Q: Which surface of the target does the binder cover?

A: The target is a lipid/polyisoprenoid-binding YceI-like domain-containing protein from Pseudomonadota. The helical binder lies across strands where arginines and aspartates surround hydrophobic side chains, and it also meets the target's N-terminal stretch. Nothing is measured in a lab: the structures and the effect of every swap are computed predictions.

Q: Here is the target: MRYSINFMLVIILSTLGFSAPAWAGELIRAKGDFTVEIDFSTLSLTPVDENCLLTVEGVVNFTGTLEGIALARTRALALASCADVAALPPGSYEDIFTSAFEFAGKVNGQPIVADFTYRGRTALSGEIDAVLIPSNGLRGRLFVDAIVAAGGSYNGFLRIAKH

And here is the starting binder, the current lead: SDDDEDERIFKKIYKALEKIGSSKDLEKLKNEFYEAMLRFLDNDDDDDQEELFKEAAKAFQKVVKGMSPENLKQFQAFLQ

The predicted pose of the binder on its target:
Amino acid sequence: MRYSINFMLVIILSTLGFSAPAWAGELIRAKGDFTVEIDFSTLSLTPVDENCLLTVEGVVNFTGTLEGIALARTRALALASCADVAALPPGSYEDIFTSAFEFAGKVNGQPIVADFTYRGRTALSGEIDAVLIPSNGLRGRLFVDAIVAAGGSYNGFLRIAKH
Amino acid sequence: SDDDEDERIFKKIYKALEKIGSSKDLEKLKNEFYEAMLRFLDNDDDDDQEELFKEAAKAFQKVVKGMSPENLKQFQAFLQ
């Protein structure tokens, strides 16, 4: 049987549980905002059938629990022709994307260098539904609601990883 | 993909859990669940998937059992 969170919900809601002692690691709640500055001079468009694969670089400024800057490299599959992607403002087409963030700054005032994968989708409204997943320096999930090419908010939990 | 769907569902659960009223005890159960979810979601070893899923499910069940009846009703509503 395939293990998915959806399957877990069905099992939990249908069972009688039991109580067990709790002990918790050092998780911090993390929330705040970010802004995005795209470097359009780095934009590259490659046709894929009727769609467009794009790559672009940018700078992301974090405020709140995270305070600092990430250098971002993005790959996105736009559900539009490359001619349309080139001619239309961001938010005029759906896409799915993955970005690599190299973050340097502070987390709750502690100096941290960390990498994130920023993964999500952009709706025709320009609204982004996404997640930031740390891979170095941090563990956790930051859930994101954003507007393409502008910025958004993050809300989640983090733990600082040590070597 | 299935991984993207799992992250979207986890986002909904997280938002719902952080919206309900909480206590010191409930916060500890929530943190245990988030840790178990990280182990499951970050795991790339197929041999470990069943065990990590079961651990996350048990931790979630403890969170649900740690809710007051009012919190449970609110959680179910927020999860919709």

What happens in the binder with E to I at position 32 and Y to W at position 34?

A: E32 grazes target A22 and W23, while Y34 rests on target L27, R29 and F157. The pair underperforms in silico, with no reliable pose. Tryptophan may be too bulky there, but neither swap is tested alone.

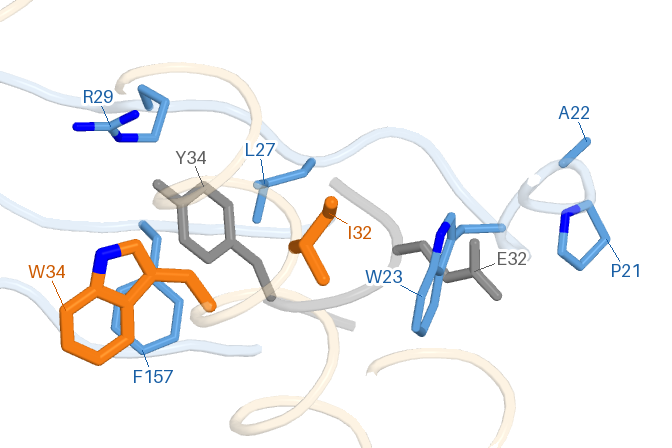
Binder positions 32 (E to I) and 34 (Y to W) near target W23, L27, R29 and F157, with old side chains gray, new ones orange and target residues blue. Only one of the repeated predictions is pictured each time, with dashes for its possible hydrogen bonds; some don't hold up in repeat predictions, and the text doesn't count them.

Q: What about K to R at position 11?

A: K11 forms salt bridges with target D129 and D145, lies against F143 and hydrogen-bonds to the V144 backbone. The swap is predicted to be deleterious, and the binder's placement becomes uncertain. The charge is unchanged, so the site probably suits lysine's compact tip better than a broad guanidinium.

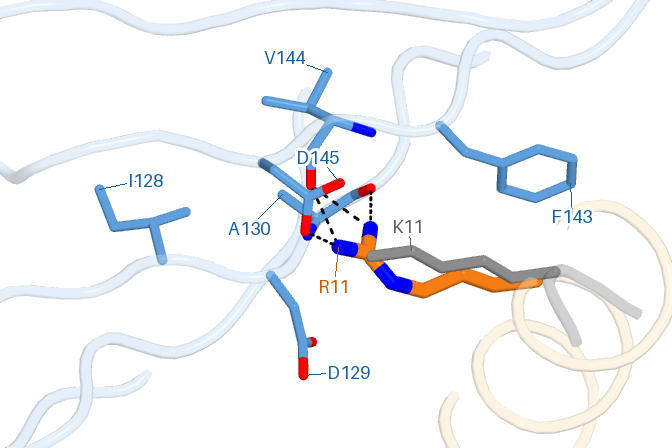
K to R at binder position 11, beside target D129, F143, V144 and D145.

Q: And R to N at position 8, K to W at position 11 and F to V at position 40?

A: Besides K11's network, this involves R8, against target R121, and F40, against target Y3. The step is predicted to destabilize the complex greatly, leaving no trustworthy pose. Tryptophan cannot pair with aspartates, a plausible cost, though the other swaps may contribute.

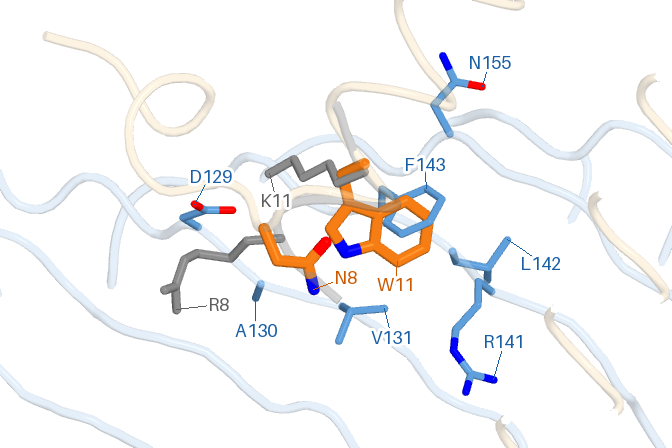
Binder positions 8 (R to N) and 11 (K to W) near target D129, V131 and F143, with the variant laid onto the earlier pose.

Q: How does K to Y at position 11 fare with K to E at position 30?

A: K11 bridges the target's aspartates, and K30 sits near the like-charged target R29. The variant underperforms badly in silico, without a dependable pose. Any repulsion relieved at position 30 may be outweighed by losing K11's salt bridges.

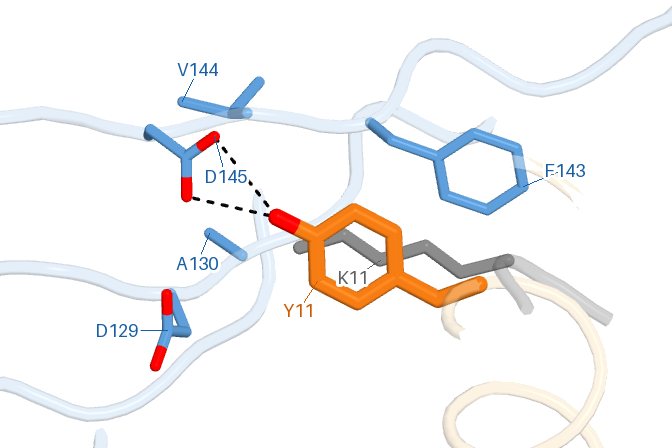
K to Y at binder position 11, among target D129, F143 and D145.

Q: What of D to S at position 4 and F to I at position 60?

A: D4 pairs with target R119, and F60 rests on target L9 and I12. Together they are predicted to be deleterious, and the pose is unresolved. Either the missing charge or the smaller hydrophobic surface could be responsible.

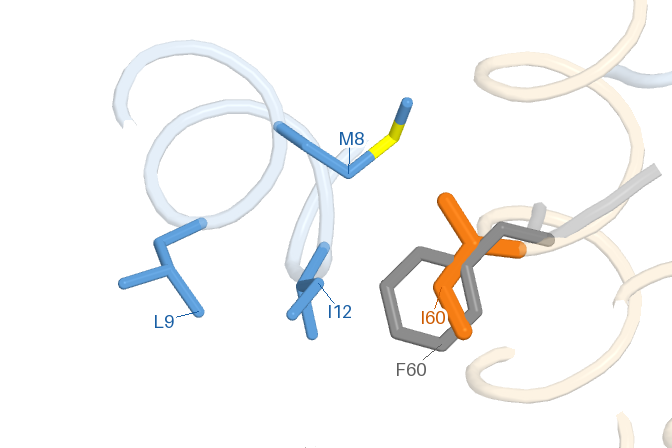
F to I at binder position 60, near target M8, L9 and I12.

Q: And R to Y at position 8 with Y to E at position 34?

A: R8 touches target R121, while Y34 covers target L27, R29 and F157. This step is predicted to be strongly deleterious, and no clear pose emerges. A carboxylate probably suits the leucine and phenylalanine poorly, but position 8 could matter as much.

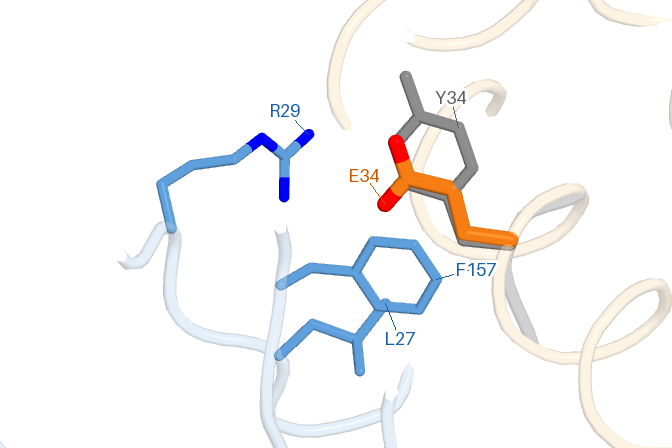
Y to E at binder position 34 near target L27, R29 and F157, with the variant laid onto the earlier pose.

Q: What does E to D at position 18 do?

A: E18 leans on target R29 and forms a salt bridge with it. The swap is predicted to stabilize the complex and joins the current lead. D18 instead pairs with target K31 and hydrogen-bonds to N155, suggesting that the shorter side chain places its charge better. Binder K30 also leaves target R29's vicinity, while binder D6 and M37 lose contacts with target I5 and M8, respectively.

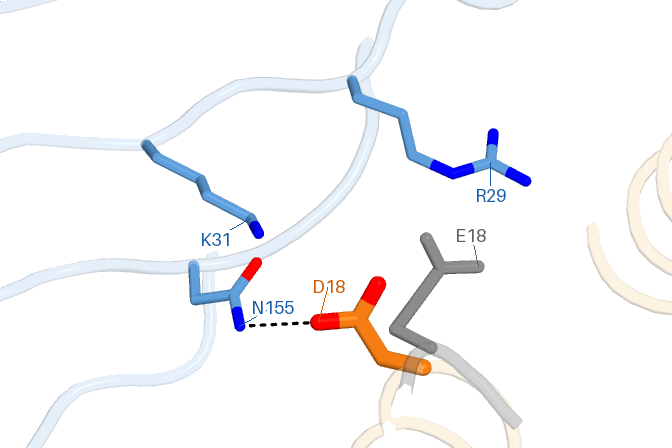
E to D at binder position 18, with target R29, K31 and N155.

Q: How about E to R at position 5 and E to L at position 32?

A: E5 has no lasting target contact, and E32 only brushes target W23. The pair underperforms in silico. R5 finds no partner, L32 just reaches target T15, and the binder shifts. Despite gains elsewhere, binder F10 loses its packing against target R141, F143 and F157, which may explain the cost.

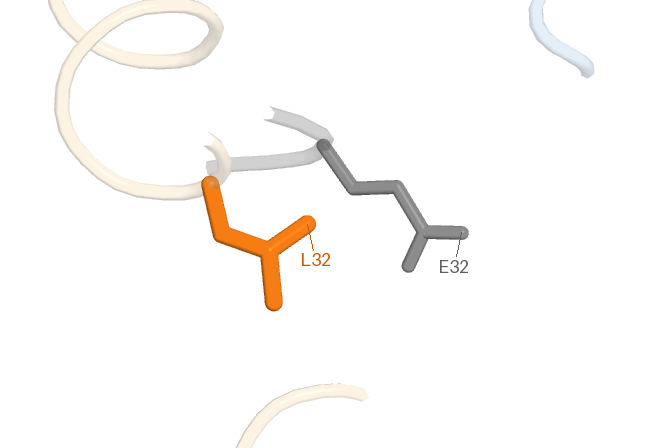
E to L at binder position 32, with the old binder laid onto the new pose and no target residue close enough to draw.

Q: And N to T at position 31?

A: N31 lies against target L27 and hydrogen-bonds to R29. The prediction is a large destabilization of the complex. T31 keeps L27 but loses R29, and binder E35 comes off L27. Threonine probably lacks the reach to engage that arginine.

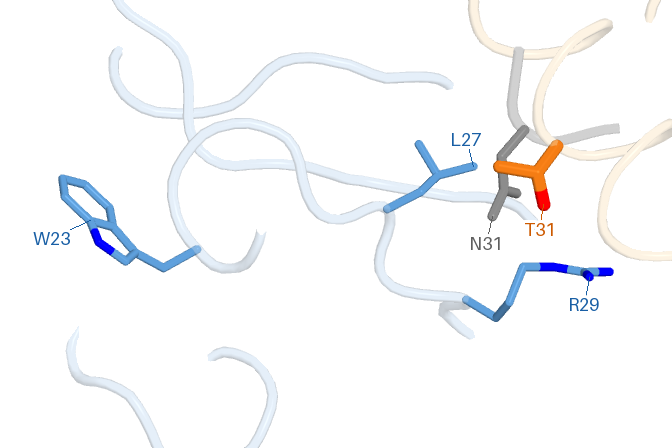
N to T at binder position 31, near target W23, L27 and R29.

Q: What about D to Q at position 3, L to V at position 38 and D to I at position 42?

A: D3 skims target R119, L38 rests on target G140, R141 and F157, and D42 bridges target R139 and R141. The trio underperforms severely in silico, with no credible pose. Removing an acid from the arginines and shortening the neighboring leucine are both likely costs, though they cannot be separated.

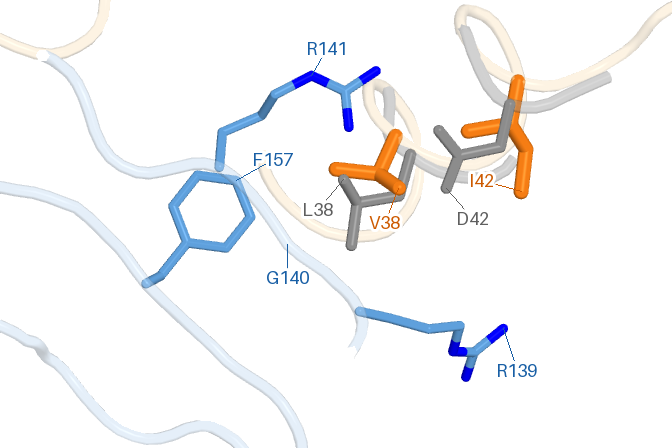
Binder positions 38 (L to V) and 42 (D to I), facing target R139, G140, R141 and F157.

Q: And L to I at position 41 with K to A at position 58?

A: L41 lies along target R141, while K58 has no regular partner. The step is predicted to be deleterious. I41 touches target I5 instead, A58 meets target F18, and binder D3 and D6 gain contacts near the target's N-terminus. These apparently do not make up for leaving R141.

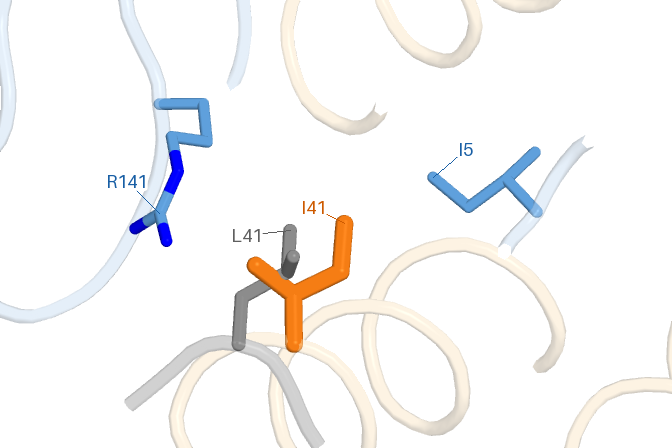
L to I at binder position 41, with target I5 and R141.

Q: What happens with R to Q at position 8?

A: R8 sits close to target R121, positive against positive. The swap is predicted to destabilize the complex sharply, and the pose becomes unreliable. The contacts do not explain this, but every variant replacing R8 fares much worse, so an apparent repulsion need not be a defect.

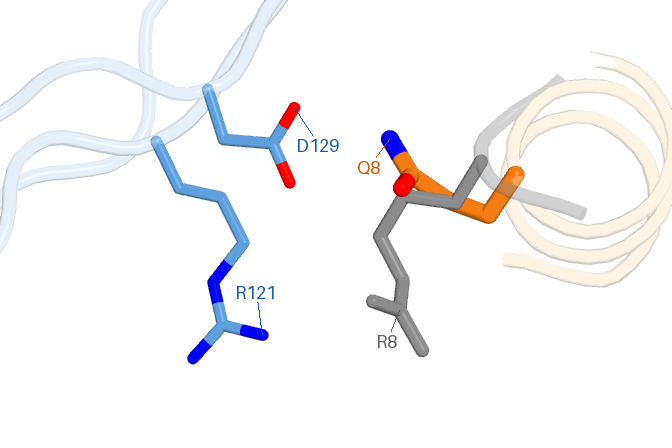
R to Q at binder position 8, near target R121 and D129.

Q: How do Y to R at position 14 and L to Y at position 72 fare?

A: Y14 nestles against target F143, N155, G156 and F157 and hydrogen-bonds to the G156 backbone. L72 makes no consistent target contact. The pair is predicted to be highly deleterious and yields no settled pose. Losing a ring among the target's phenylalanines is the likelier cause, although it is not isolated.

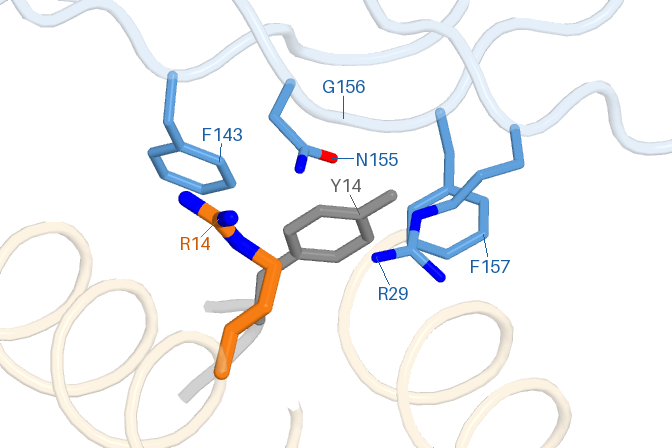
Y to R at binder position 14, among target R29, F143, N155, G156 and F157.

Q: And Q to R at position 49 with A to V at position 56?

A: Neither Q49 nor A56 touches the target steadily. The variant outperforms the current lead in silico and replaces it. The new residues have no steady partners either, but the binder shifts: its Y14 gains a hydrogen bond to target N155, and its F10 leaves target R141. Any benefit appears indirect.

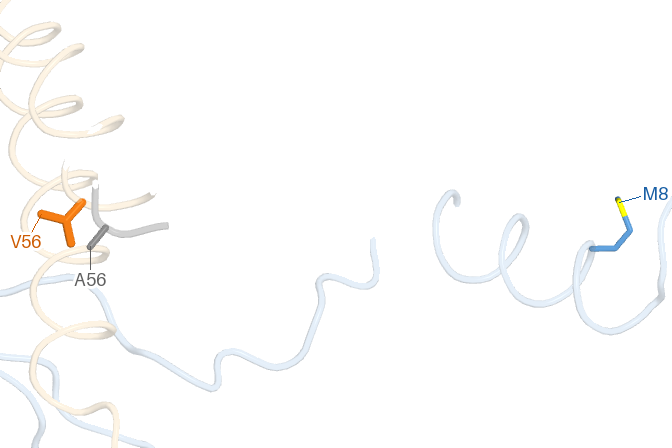
A to V at binder position 56, near target M8.

Q: What about D to F at position 6, K to P at position 24 and N to F at position 31?

A: D6 and K24 have no persistent target contacts here, while N31 touches target L27 and hydrogen-bonds to R29. The step is predicted to be beneficial, and all three swaps enter the current lead. F6 and P24 stay without steady partners, but F31 spreads over target L27, I28 and R29. As the pose shifts, target R29 gains a hydrogen bond from binder Y14 and a salt bridge with D18, while losing Y34. The ring may supply the reach threonine lacks, though it cannot take sole credit.

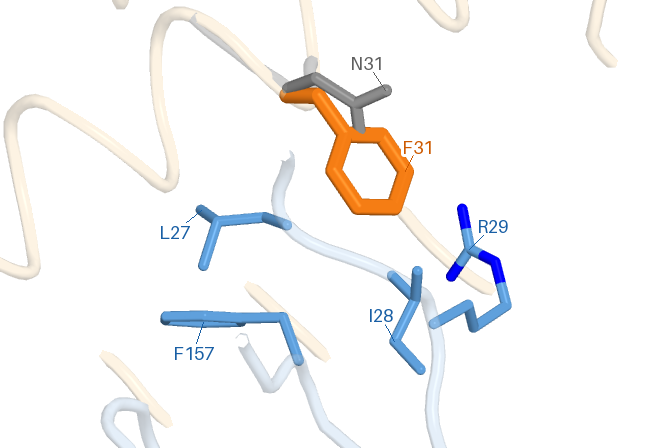
N to F at binder position 31 near target L27, I28, R29 and F157, with the old binder laid onto the new pose.

Q: And E to K at position 7, E to M at position 27 and L to V at position 41?

A: E7 forms a salt bridge with target R141, E27 with target R29, and L41 rests on R141. The combination underperforms by a wide margin in silico, with no convincing pose. Stripping acids from these arginines and putting a lysine beside one probably hurts, and valine may add to the loss.

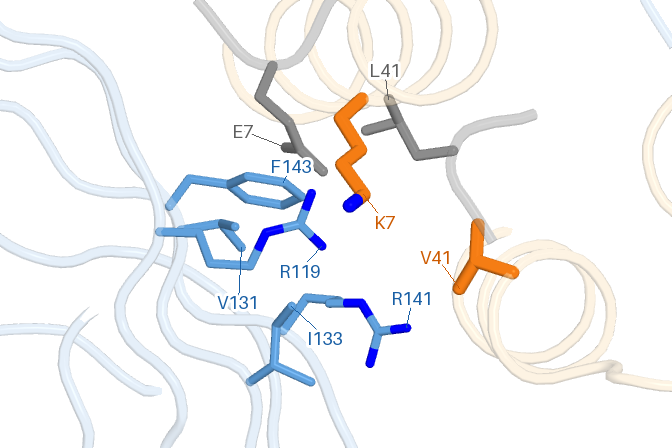
Binder positions 7 (E to K) and 41 (L to V), near target V131, I133, R141 and F143.

Q: Which design comes out best?

A: The one carrying F6, D18, P24, F31, R49 and V56. It far outperforms the start in silico, and its interface is confidently predicted.

Its sequence is: SDDDEFERIFKKIYKALDKIGSSPDLEKLKFEFYEAMLRFLDNDDDDDREELFKEVAKAFQKVVKGMSPENLKQFQAFLQ

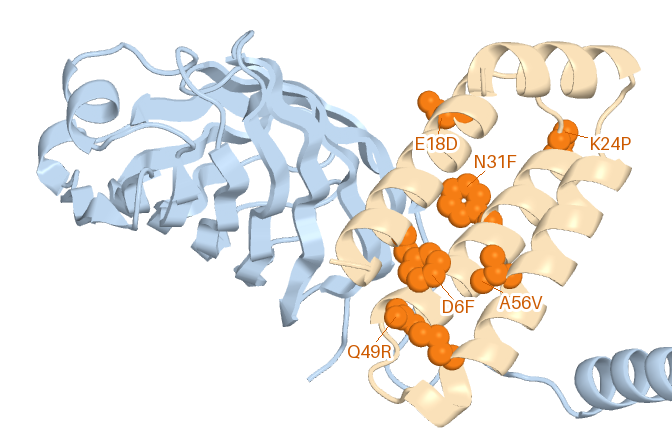
The final complex, with the target pale blue, the binder pale orange and side chains that differ from the start as orange spheres.

Q: What does this target want from a binder?

A: The predictions favor acids facing its basic residues: binder D4 at R119, E7 and D42 around R141, D18 at R29 and K31, and E27 at R29. They favor lysine at position 11, between target D129 and D145, and arginine at position 8 despite its like-charged neighbor.

For packing, they favor aromatic rings at binder positions 14, 31 and 34, over the patch formed by target L27, R29, F143 and F157, and leucines at 38 and 41 against target R141.

The clearest things to avoid are arginine at position 11, glutamine at 8 and threonine at 31. These and the preference for aspartate at 18 rest on single swaps. The rest is inferred from contacts and combined swaps, which also argue against removing interface acids, placing charges at 14 or 34, and trading those leucines for β-branched residues.